The target is a DUF4176 domain-containing protein from Streptococcus cristatus: MKEEQLSLFKQALSRIEVTEQAKEFLFAVSMTLSGHTEVFRKCYLAFMNGEDSYHYHPMIGAPLDFFFEGSEVRVKRLKEEVVLSRGHFIQYASYVDLCFSRIYPLGSVVELDRDLLPQDLVAAFESEQMDFFVVLSGRRVVMETGSYIDYIGYTWPFGLRFDTAPLFVSNLFIKRVVSEGYTDMTDERYCQEAFRREYFNEGIVSSVYGEEIVNED

The starting design is a 67-residue minibinder: MYMSMRELQKTKEFKEAAKEAKELVRKSKKMSAEEFAEKLKELYKKYGGSAGQHGISYVIYLDMLRR

Folding the sequences together gives this model.
Amino acid sequence: MKEEQLSLFKQALSRIEVTEQAKEFLFAVSMTLSGHTEVFRKCYLAFMNGEDSYHYHPMIGAPLDFFFEGSEVRVKRLKEEVVLSRGHFIQYASYVDLCFSRIYPLGSVVELDRDLLPQDLVAAFESEQMDFFVVLSGRRVVMETGSYIDYIGYTWPFGLRFDTAPLFVSNLFIKRVVSEGYTDMTDERYCQEAFRREYFNEGIVSSVYGEEIVNED
Amino acid sequence: MYMSMRELQKTKEFKEAAKEAKELVRKSKKMSAEEFAEKLKELYKKYGGSAGQHGISYVIYLDMLRR
Repeated sequence: MKEEQLSLFKQALSRIEVTEQAKEFLFAVSMTLSGHTEVFRKCYLAFMNGEDSYHYHPMIGAPLDFFFEGSEVRVKRLKEEVVLSRGHFIQYASYVDLCFSRIYPLGSVVELDRDLLPQDLVAAFESEQMDFFVVLSGRRVVMETGSYIDYIGYTWPFGLRFDTAPLFVSNLFIKRVVSEGYTDMTDERYCQEAFRREYFNEGIVSSVYGEEIVNED
Repeated sequence: MYMSMRELQKTKEFKEAAKEAKELVRKSKKMSAEEFAEKLKELYKKYGGSAGQHGISYVIYLDMLRR
């Protein structure tokens, strides 16, 4: 865990109007979520799907329990528990994602979770007898709404061709990383400064957690 | 110079393609997945420019999030 990410996340927590004791609790929860991408992803999917709860009970490490109770989310870790408003939980999740989610290198190939794709997109992949692979060509693309989409990419192995369409992809849709692209210290600094710190300072969070999802009537 | 996504969204082509994509998504509740996929392919062909392609894809992305 990079010190810069931790420092930024502490600043992000300060913007959530909850008690200092709740912030300390939420920080501890975020260490588990940030270290377990699939847990964070499945937890938020359960929340979005209107499920009653999500439970992470590992053999090693603190268990986490999330109870989605209408307008509130109750989070339990060890012997402690915090109740968040739905809005505070969404805000918290947006900061966990902004500060800690892996930003895959350009040229990475990811597999999409077909269970989360609309039937039309699934049919398109199946009609071409393709794996559900996407090569990532753009990252954290800011839209007019002021939120970012995690990636833009193209179906693998075609890539950007005259006859291929771009795909917008969120972290929620990524089942696994098939292959990581090139990365080094230059990319790591760019991601930390441009995609995390600058976005935080400008109030830019992922479209997964943004008001465009919440404001749908 | 390359156009930002924010600037691309303001173009006529993006807006027109997105509008048609939204209508297609709305009508999709009464379509089979194969019929929707075929109509979506037709829409991408109609709007073959980059702005149009991104407009359609953005609407599909939003539809995925709302499901």

The site centers on a largely nonpolar target surface formed by Met143, Ile149, Pro166, Phe168 and Phe173, with acidic Asp120 and Glu144 at its edges. The binder lays helix 4 across it, flanked by helices 1 and 3. All structures and binding outcomes here come from computer prediction, not experiment.

What happens when the binder changes glutamine 9 to methionine, histidine 54 to valine and methionine 64 to phenylalanine? Gln9 touches target Met143 and Glu144, hydrogen-bonding to the latter's backbone. His54 rests on target Pro166, and Met64 on target Pro118 and Phe173.

Result: Predicted affinity falls. Phe64 adds target Leu121 and Val54 shifts to target Phe168, but Met9 lacks the hydrogen bond. That loss may outweigh the new packing, though the substitutions are not tested separately.

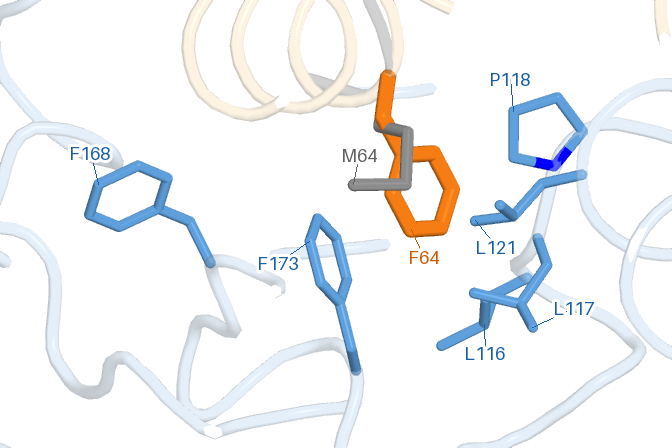
Methionine 64 to phenylalanine near target Pro118, Leu121 and Phe173, with the old side chain gray, the new one orange and target residues blue. Only one of the repeated predictions is pictured each time, with dashes for its possible hydrogen bonds; the text counts only contacts that most of the models share.

Does the binder gain from methionine 5 to tryptophan, serine 57 to phenylalanine and tyrosine 58 to phenylalanine? All three original residues touch target Phe168. Met5 and Tyr58 also meet target Met143, while Ser57 hydrogen-bonds to the backbone of target Pro166.

Result: The calculation strongly disfavors this variant and finds no reliable bound structure. Larger rings at positions 5 and 57 may crowd a closely fitted surface.

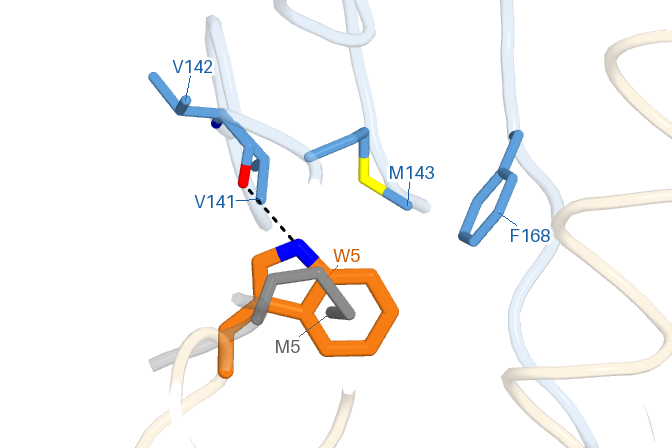
Methionine 5 to tryptophan beside target Val141, Met143 and Phe168.

How does the binder fare with arginine 6 to histidine, leucine 65 to arginine and arginine 67 to glutamine? Arg6 hydrogen-bonds to the backbone of target Met143, Leu65 lies against target Phe173, Val208 and Ile213, and Arg67 touches target Pro118.

Result: Predicted binding is weaker. Gln67 keeps its contact, His6 has no lasting partner, and Arg65 trades nonpolar packing for a hydrogen bond to the backbone of target Ser207. The binder's Arg66 also loses its salt bridge to target Glu216. These losses probably exceed the gain.

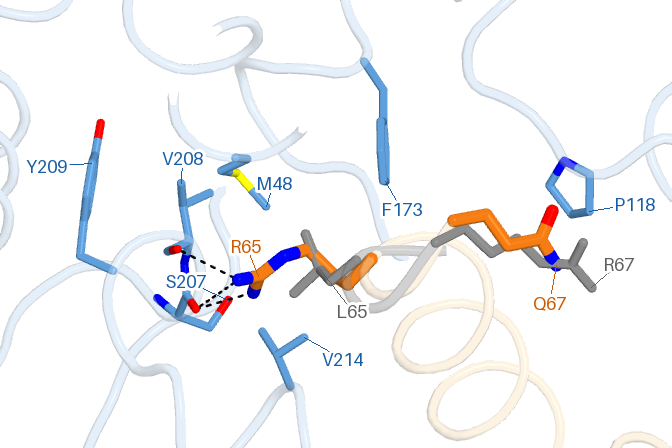
Leucine 65 to arginine and arginine 67 to glutamine, with target Pro118, Phe173, Ser207 and Val208.

What does tyrosine 61 to glutamine do alone? This helix 4 residue of the binder packs against target Ile149, Phe168, Ser170 and Phe173 and hydrogen-bonds to target Ser207.

Result: Predicted affinity falls sharply, leaving the binder's placement uncertain. Glutamine can form hydrogen bonds, but presumably cannot replace the broad ring that covers these nonpolar residues.

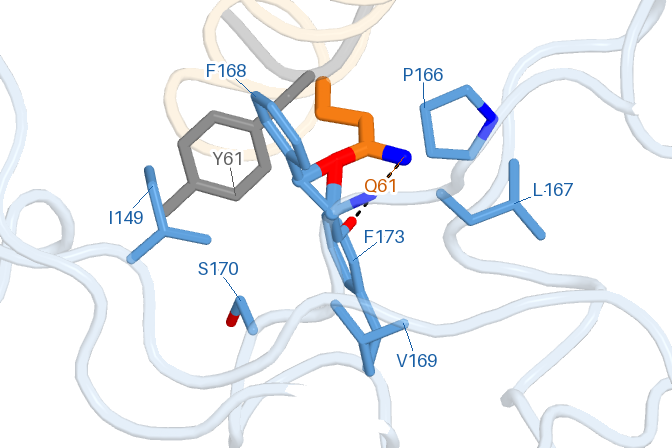
Tyrosine 61 to glutamine among target Ile149, Phe168, Ser170 and Phe173.

What follows from arginine 6 to phenylalanine, lysine 10 to arginine and serine 57 to asparagine? The binder's Arg6 and Ser57 hydrogen-bond to the target backbone at Met143 and Pro166, respectively, and its Lys10 leans on target Glu144.

Result: The predicted effect is strongly negative. Arg10 gains a salt bridge to target Glu144, but Phe6 makes no stable contact. Asn57 keeps the hydrogen bond while losing serine's packing on target Pro166 and Phe168, suggesting that close fit matters as well as polarity.

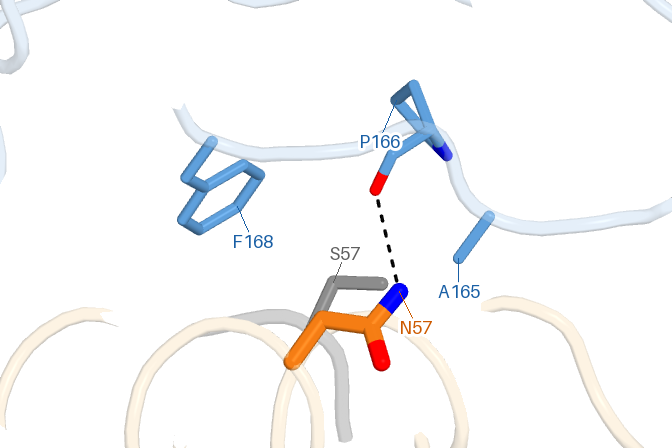
Serine 57 to asparagine beside target Ala165, Pro166 and Phe168.

What about arginine 6 to methionine, glutamine 9 to proline and serine 57 to phenylalanine? These binder residues hydrogen-bond to the target backbone at Met143, Glu144 and Pro166, respectively.

Result: Predicted binding is much weaker, and no dependable complex emerges. None of the new side chains can donate those bonds, and proline may also distort helix 1.

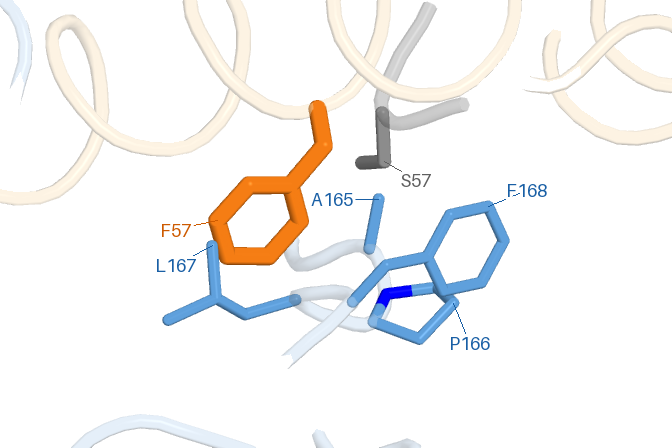
Serine 57 to phenylalanine next to target Pro166 and Phe168.

Do glutamine 9 to arginine, tyrosine 58 to glutamine and leucine 65 to serine suit the site? The binder's Gln9 meets target Met143 and Glu144, its Tyr58 covers target Met143, Ile149 and Phe168, and its Leu65 reaches target Phe173, Val208 and Ile213.

Result: Together they are expected to hurt greatly, and the model cannot place the binder with confidence. Smaller polar residues at 58 and 65 likely leave nonpolar target surface poorly covered.

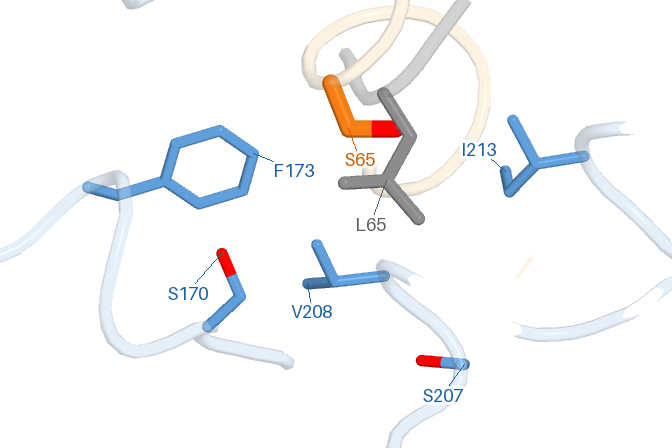
Leucine 65 to serine, overlaid on the earlier design's pose, near target Phe173, Val208 and Ile213.

Does tyrosine 2 to glycine matter? The binder's Tyr2 sits in the loop before helix 1, without lasting target contact.

Result: Predicted affinity rises, and this variant replaces the starting design as the best design so far. Gly2 makes no lasting contact either, so the interface does not explain the gain.

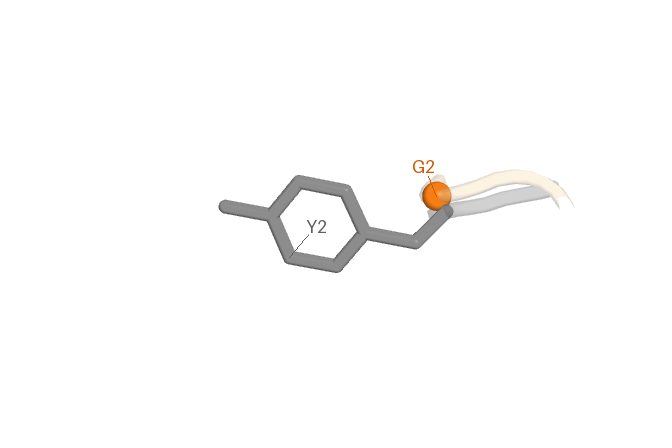
Tyrosine 2 to glycine, with no target residue close enough to draw.

With Gly2 carried forward, what do serine 57 to tyrosine, tyrosine 61 to tryptophan and leucine 65 to tryptophan do? Along the binder's helix 4, Ser57 meets target Pro166 and Phe168, Tyr61 spans target Ile149, Phe168 and Phe173, and Leu65 adjoins target Phe173 and Val208.

Result: The variant is heavily disfavored by the calculation, with no trustworthy binding arrangement. Enlarging successive turns of one helix face probably prevents it from seating.

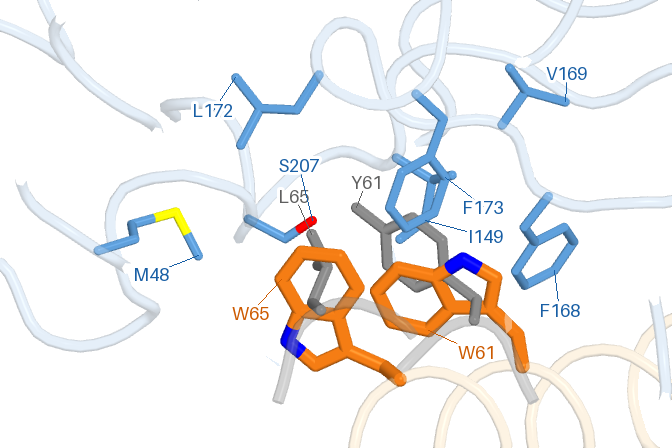
Tyrosine 61 to tryptophan and leucine 65 to tryptophan near target Ile149, Phe168 and Phe173.

How does the binder respond to alanine 33 to isoleucine, histidine 54 to tyrosine and tyrosine 61 to glutamate? Ala33, in helix 3, touches target Asp120, and His54 touches target Pro166. Tyr61 covers the patch around target Phe168 and bonds to target Ser207.

Result: Predicted affinity drops steeply despite new contacts. Ile33 adds target Gln119, Tyr54 adds target Ile152 and Phe168, and Glu61 hydrogen-bonds to target Ser170 instead of Ser207. Putting a charge in place of the ring on this nonpolar patch is a plausible cost.

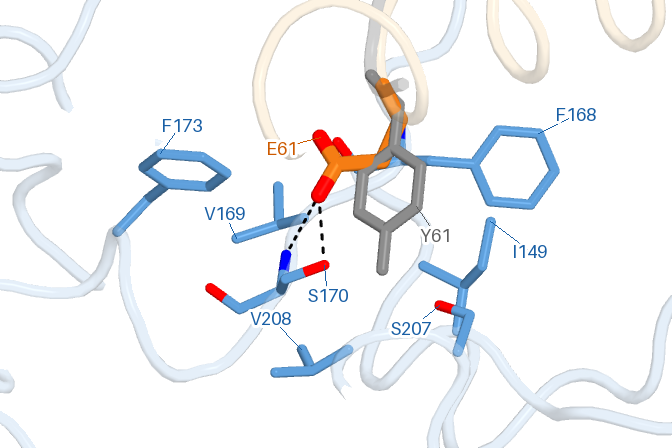
Tyrosine 61 to glutamate among target Phe168, Ser170, Phe173 and Ser207.

What about tyrosine 61 to arginine alone? The binder's ring lies against target Ile149, Phe168, Val169, Ser170 and Phe173, with its hydroxyl at target Ser207.

Result: The predicted effect is large and negative, and the bound position becomes unclear. Arginine offers length and hydrogen bonding, but the patch seems to need tyrosine's uncharged ring.

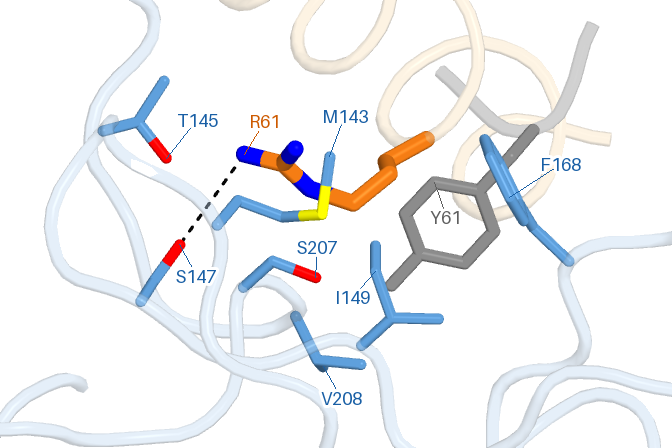
Tyrosine 61 to arginine near target Ile149, Phe168 and Ser207.

What comes of alanine 37 to serine, tyrosine 61 to methionine and leucine 65 to glutamine? The binder's Ala37 only grazes target Asp120, while its Tyr61 and Leu65 share target Phe173, and Tyr61 bonds to target Ser207.

Result: Predicted binding is far weaker. Ser37 remains peripheral, Met61 keeps most of the packing, and Gln65 takes over the hydrogen bond to target Ser207. Dividing tyrosine's roles between flexible side chains apparently does not reproduce its fit, though the binder's Ala33, Arg66 and Arg67 also lose contacts.

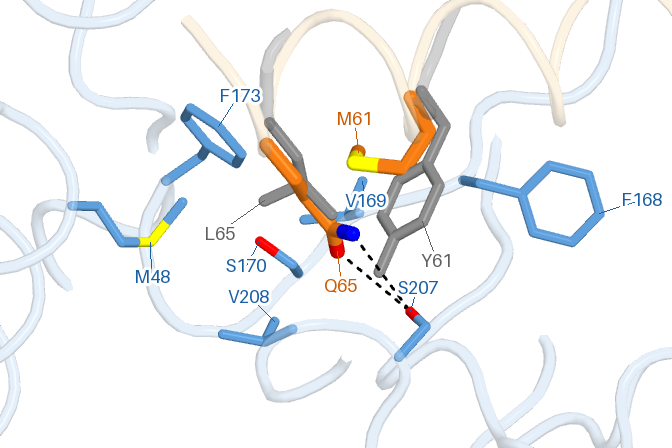
Tyrosine 61 to methionine and leucine 65 to glutamine, with target Phe168, Phe173 and Ser207.

How does alanine 33 to phenylalanine fare alone? The binder's small methyl group rests against target Asp120.

Result: This substitution is expected to hurt badly, and no convincing complex forms in the model. There is probably too little room for a ring where helix 3 approaches the target.

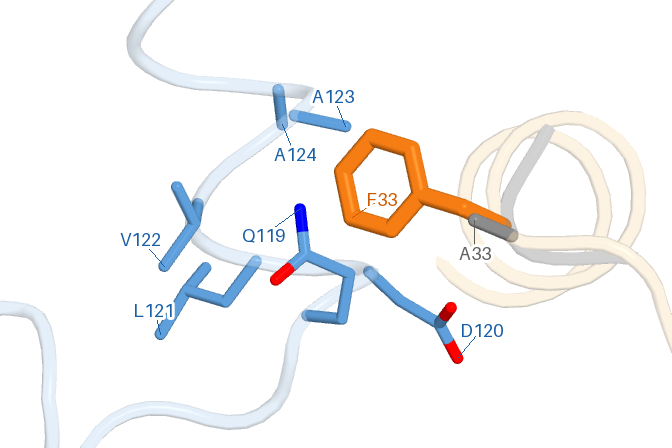
Alanine 33 to phenylalanine, overlaid on the earlier design's pose, beside target Gln119 and Asp120.

What happens with glutamate 38 to lysine, serine 50 to isoleucine and aspartate 63 to tyrosine? The binder's Glu38, in helix 3, and Ser50 and Asp63, in helix 4, all lack steady target contacts.

Result: Predicted binding is stronger, and all three substitutions join Gly2 in the best design so far. Tyr63 packs against target Pro118, Asp120 and Leu121 and hydrogen-bonds to Asp120, while Lys38 and Ile50 stay out of contact. Helix 3 also engages further: Phe36 meets target Leu121, Ala37 meets target Ala124, and Lys41 forms a salt bridge with target Glu128. Replacing a negative charge near target Asp120 with a ring that packs and bonds is a likely contributor, but no variant isolates it.

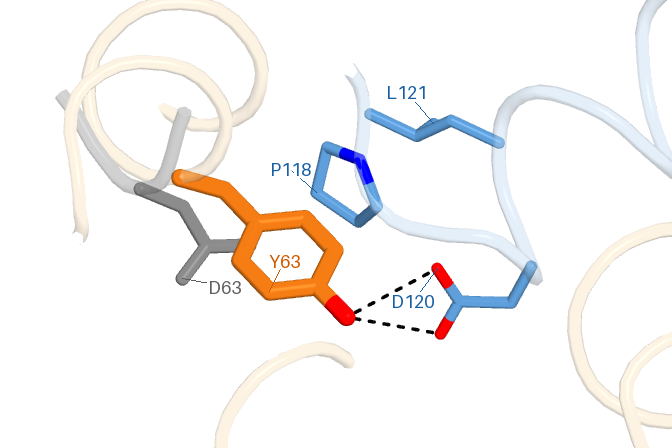
Aspartate 63 to tyrosine beside target Pro118, Asp120 and Leu121.

What do glycine 49 to aspartate, tyrosine 61 to glutamine and tyrosine 63 to leucine do to that design? The binder's Gly49 is a loop residue without steady contact. Its Tyr61 and Tyr63 pack around target Phe168 and Leu121 and bond to target Ser207 and Asp120, respectively.

Result: Predicted affinity plunges, with no reliable placement of the binder. Gln61 alone is already strongly disfavored in the starting design, so this says little about the other substitutions.

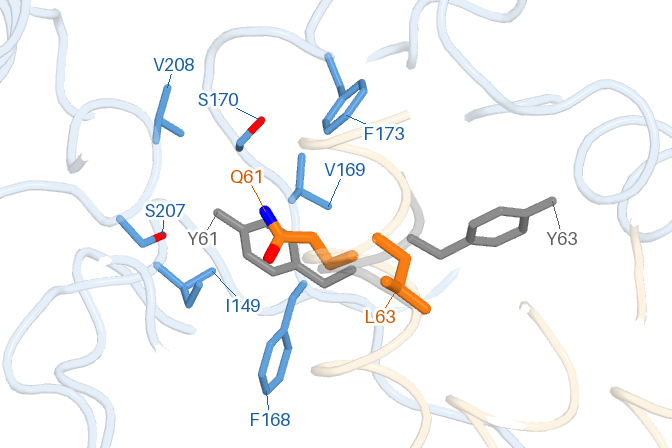
The variant with tyrosine 61 to glutamine and tyrosine 63 to leucine, shown with target Ile149, Phe168 and Ser207.

Does glycine 48 to proline make a difference? The binder's Gly48 lies in the loop before helix 4, with no lasting target partner.

Result: Predicted binding is essentially unchanged, and the substitution is not kept. Pro48 also stays off the target. The binder's Arg6 gains packing on target Val142 and Met143, and its His54 on target Phe168, without evident benefit.

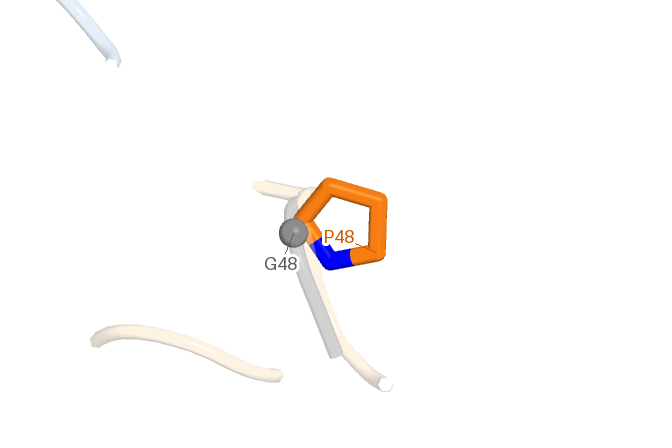
Glycine 48 to proline, with no target residue near enough to show.

The best design overall combines tyrosine 2 to glycine, glutamate 38 to lysine, serine 50 to isoleucine and aspartate 63 to tyrosine. Its interface is confidently modelled, and its predicted binding is much stronger than that of the starting design: MGMSMRELQKTKEFKEAAKEAKELVRKSKKMSAEEFAKKLKELYKKYGGIAGQHGISYVIYLYMLRR

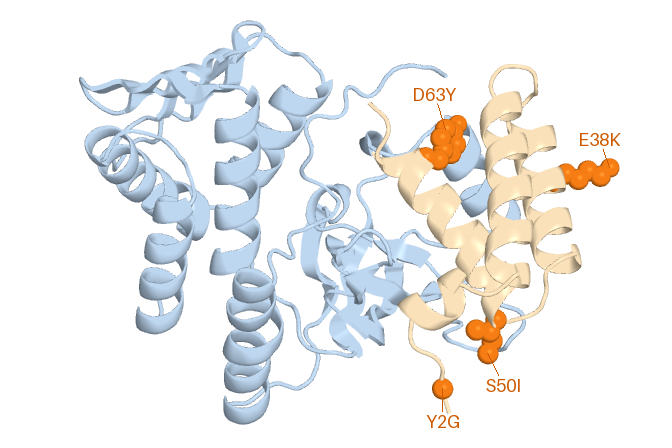
The final complex, with the target pale blue, the binder pale orange and side chains that differ from the start as orange spheres.

Against this target, the predictions favor a binder helix that closely covers the nonpolar surface around target Phe168. The clearest preference is for binder Tyr61, whose ring packs there while bonding to target Ser207, and for small Ala33 over phenylalanine beside target Asp120.

Evidence from combined substitutions is less direct. It favors keeping the binder's Met5, Tyr58, Met64 and Leu65 for nonpolar packing, and its Gln9 and compact Ser57 for hydrogen bonds to the target backbone. It also supports extending the interface with binder Tyr63 at target Pro118, Asp120 and Leu121, alongside the salt bridge from binder Lys41 to target Glu128. The predictions argue against crowding the close approaches with bulky rings, putting charges on the central patch, or trading fitted nonpolar packing for new polar contacts.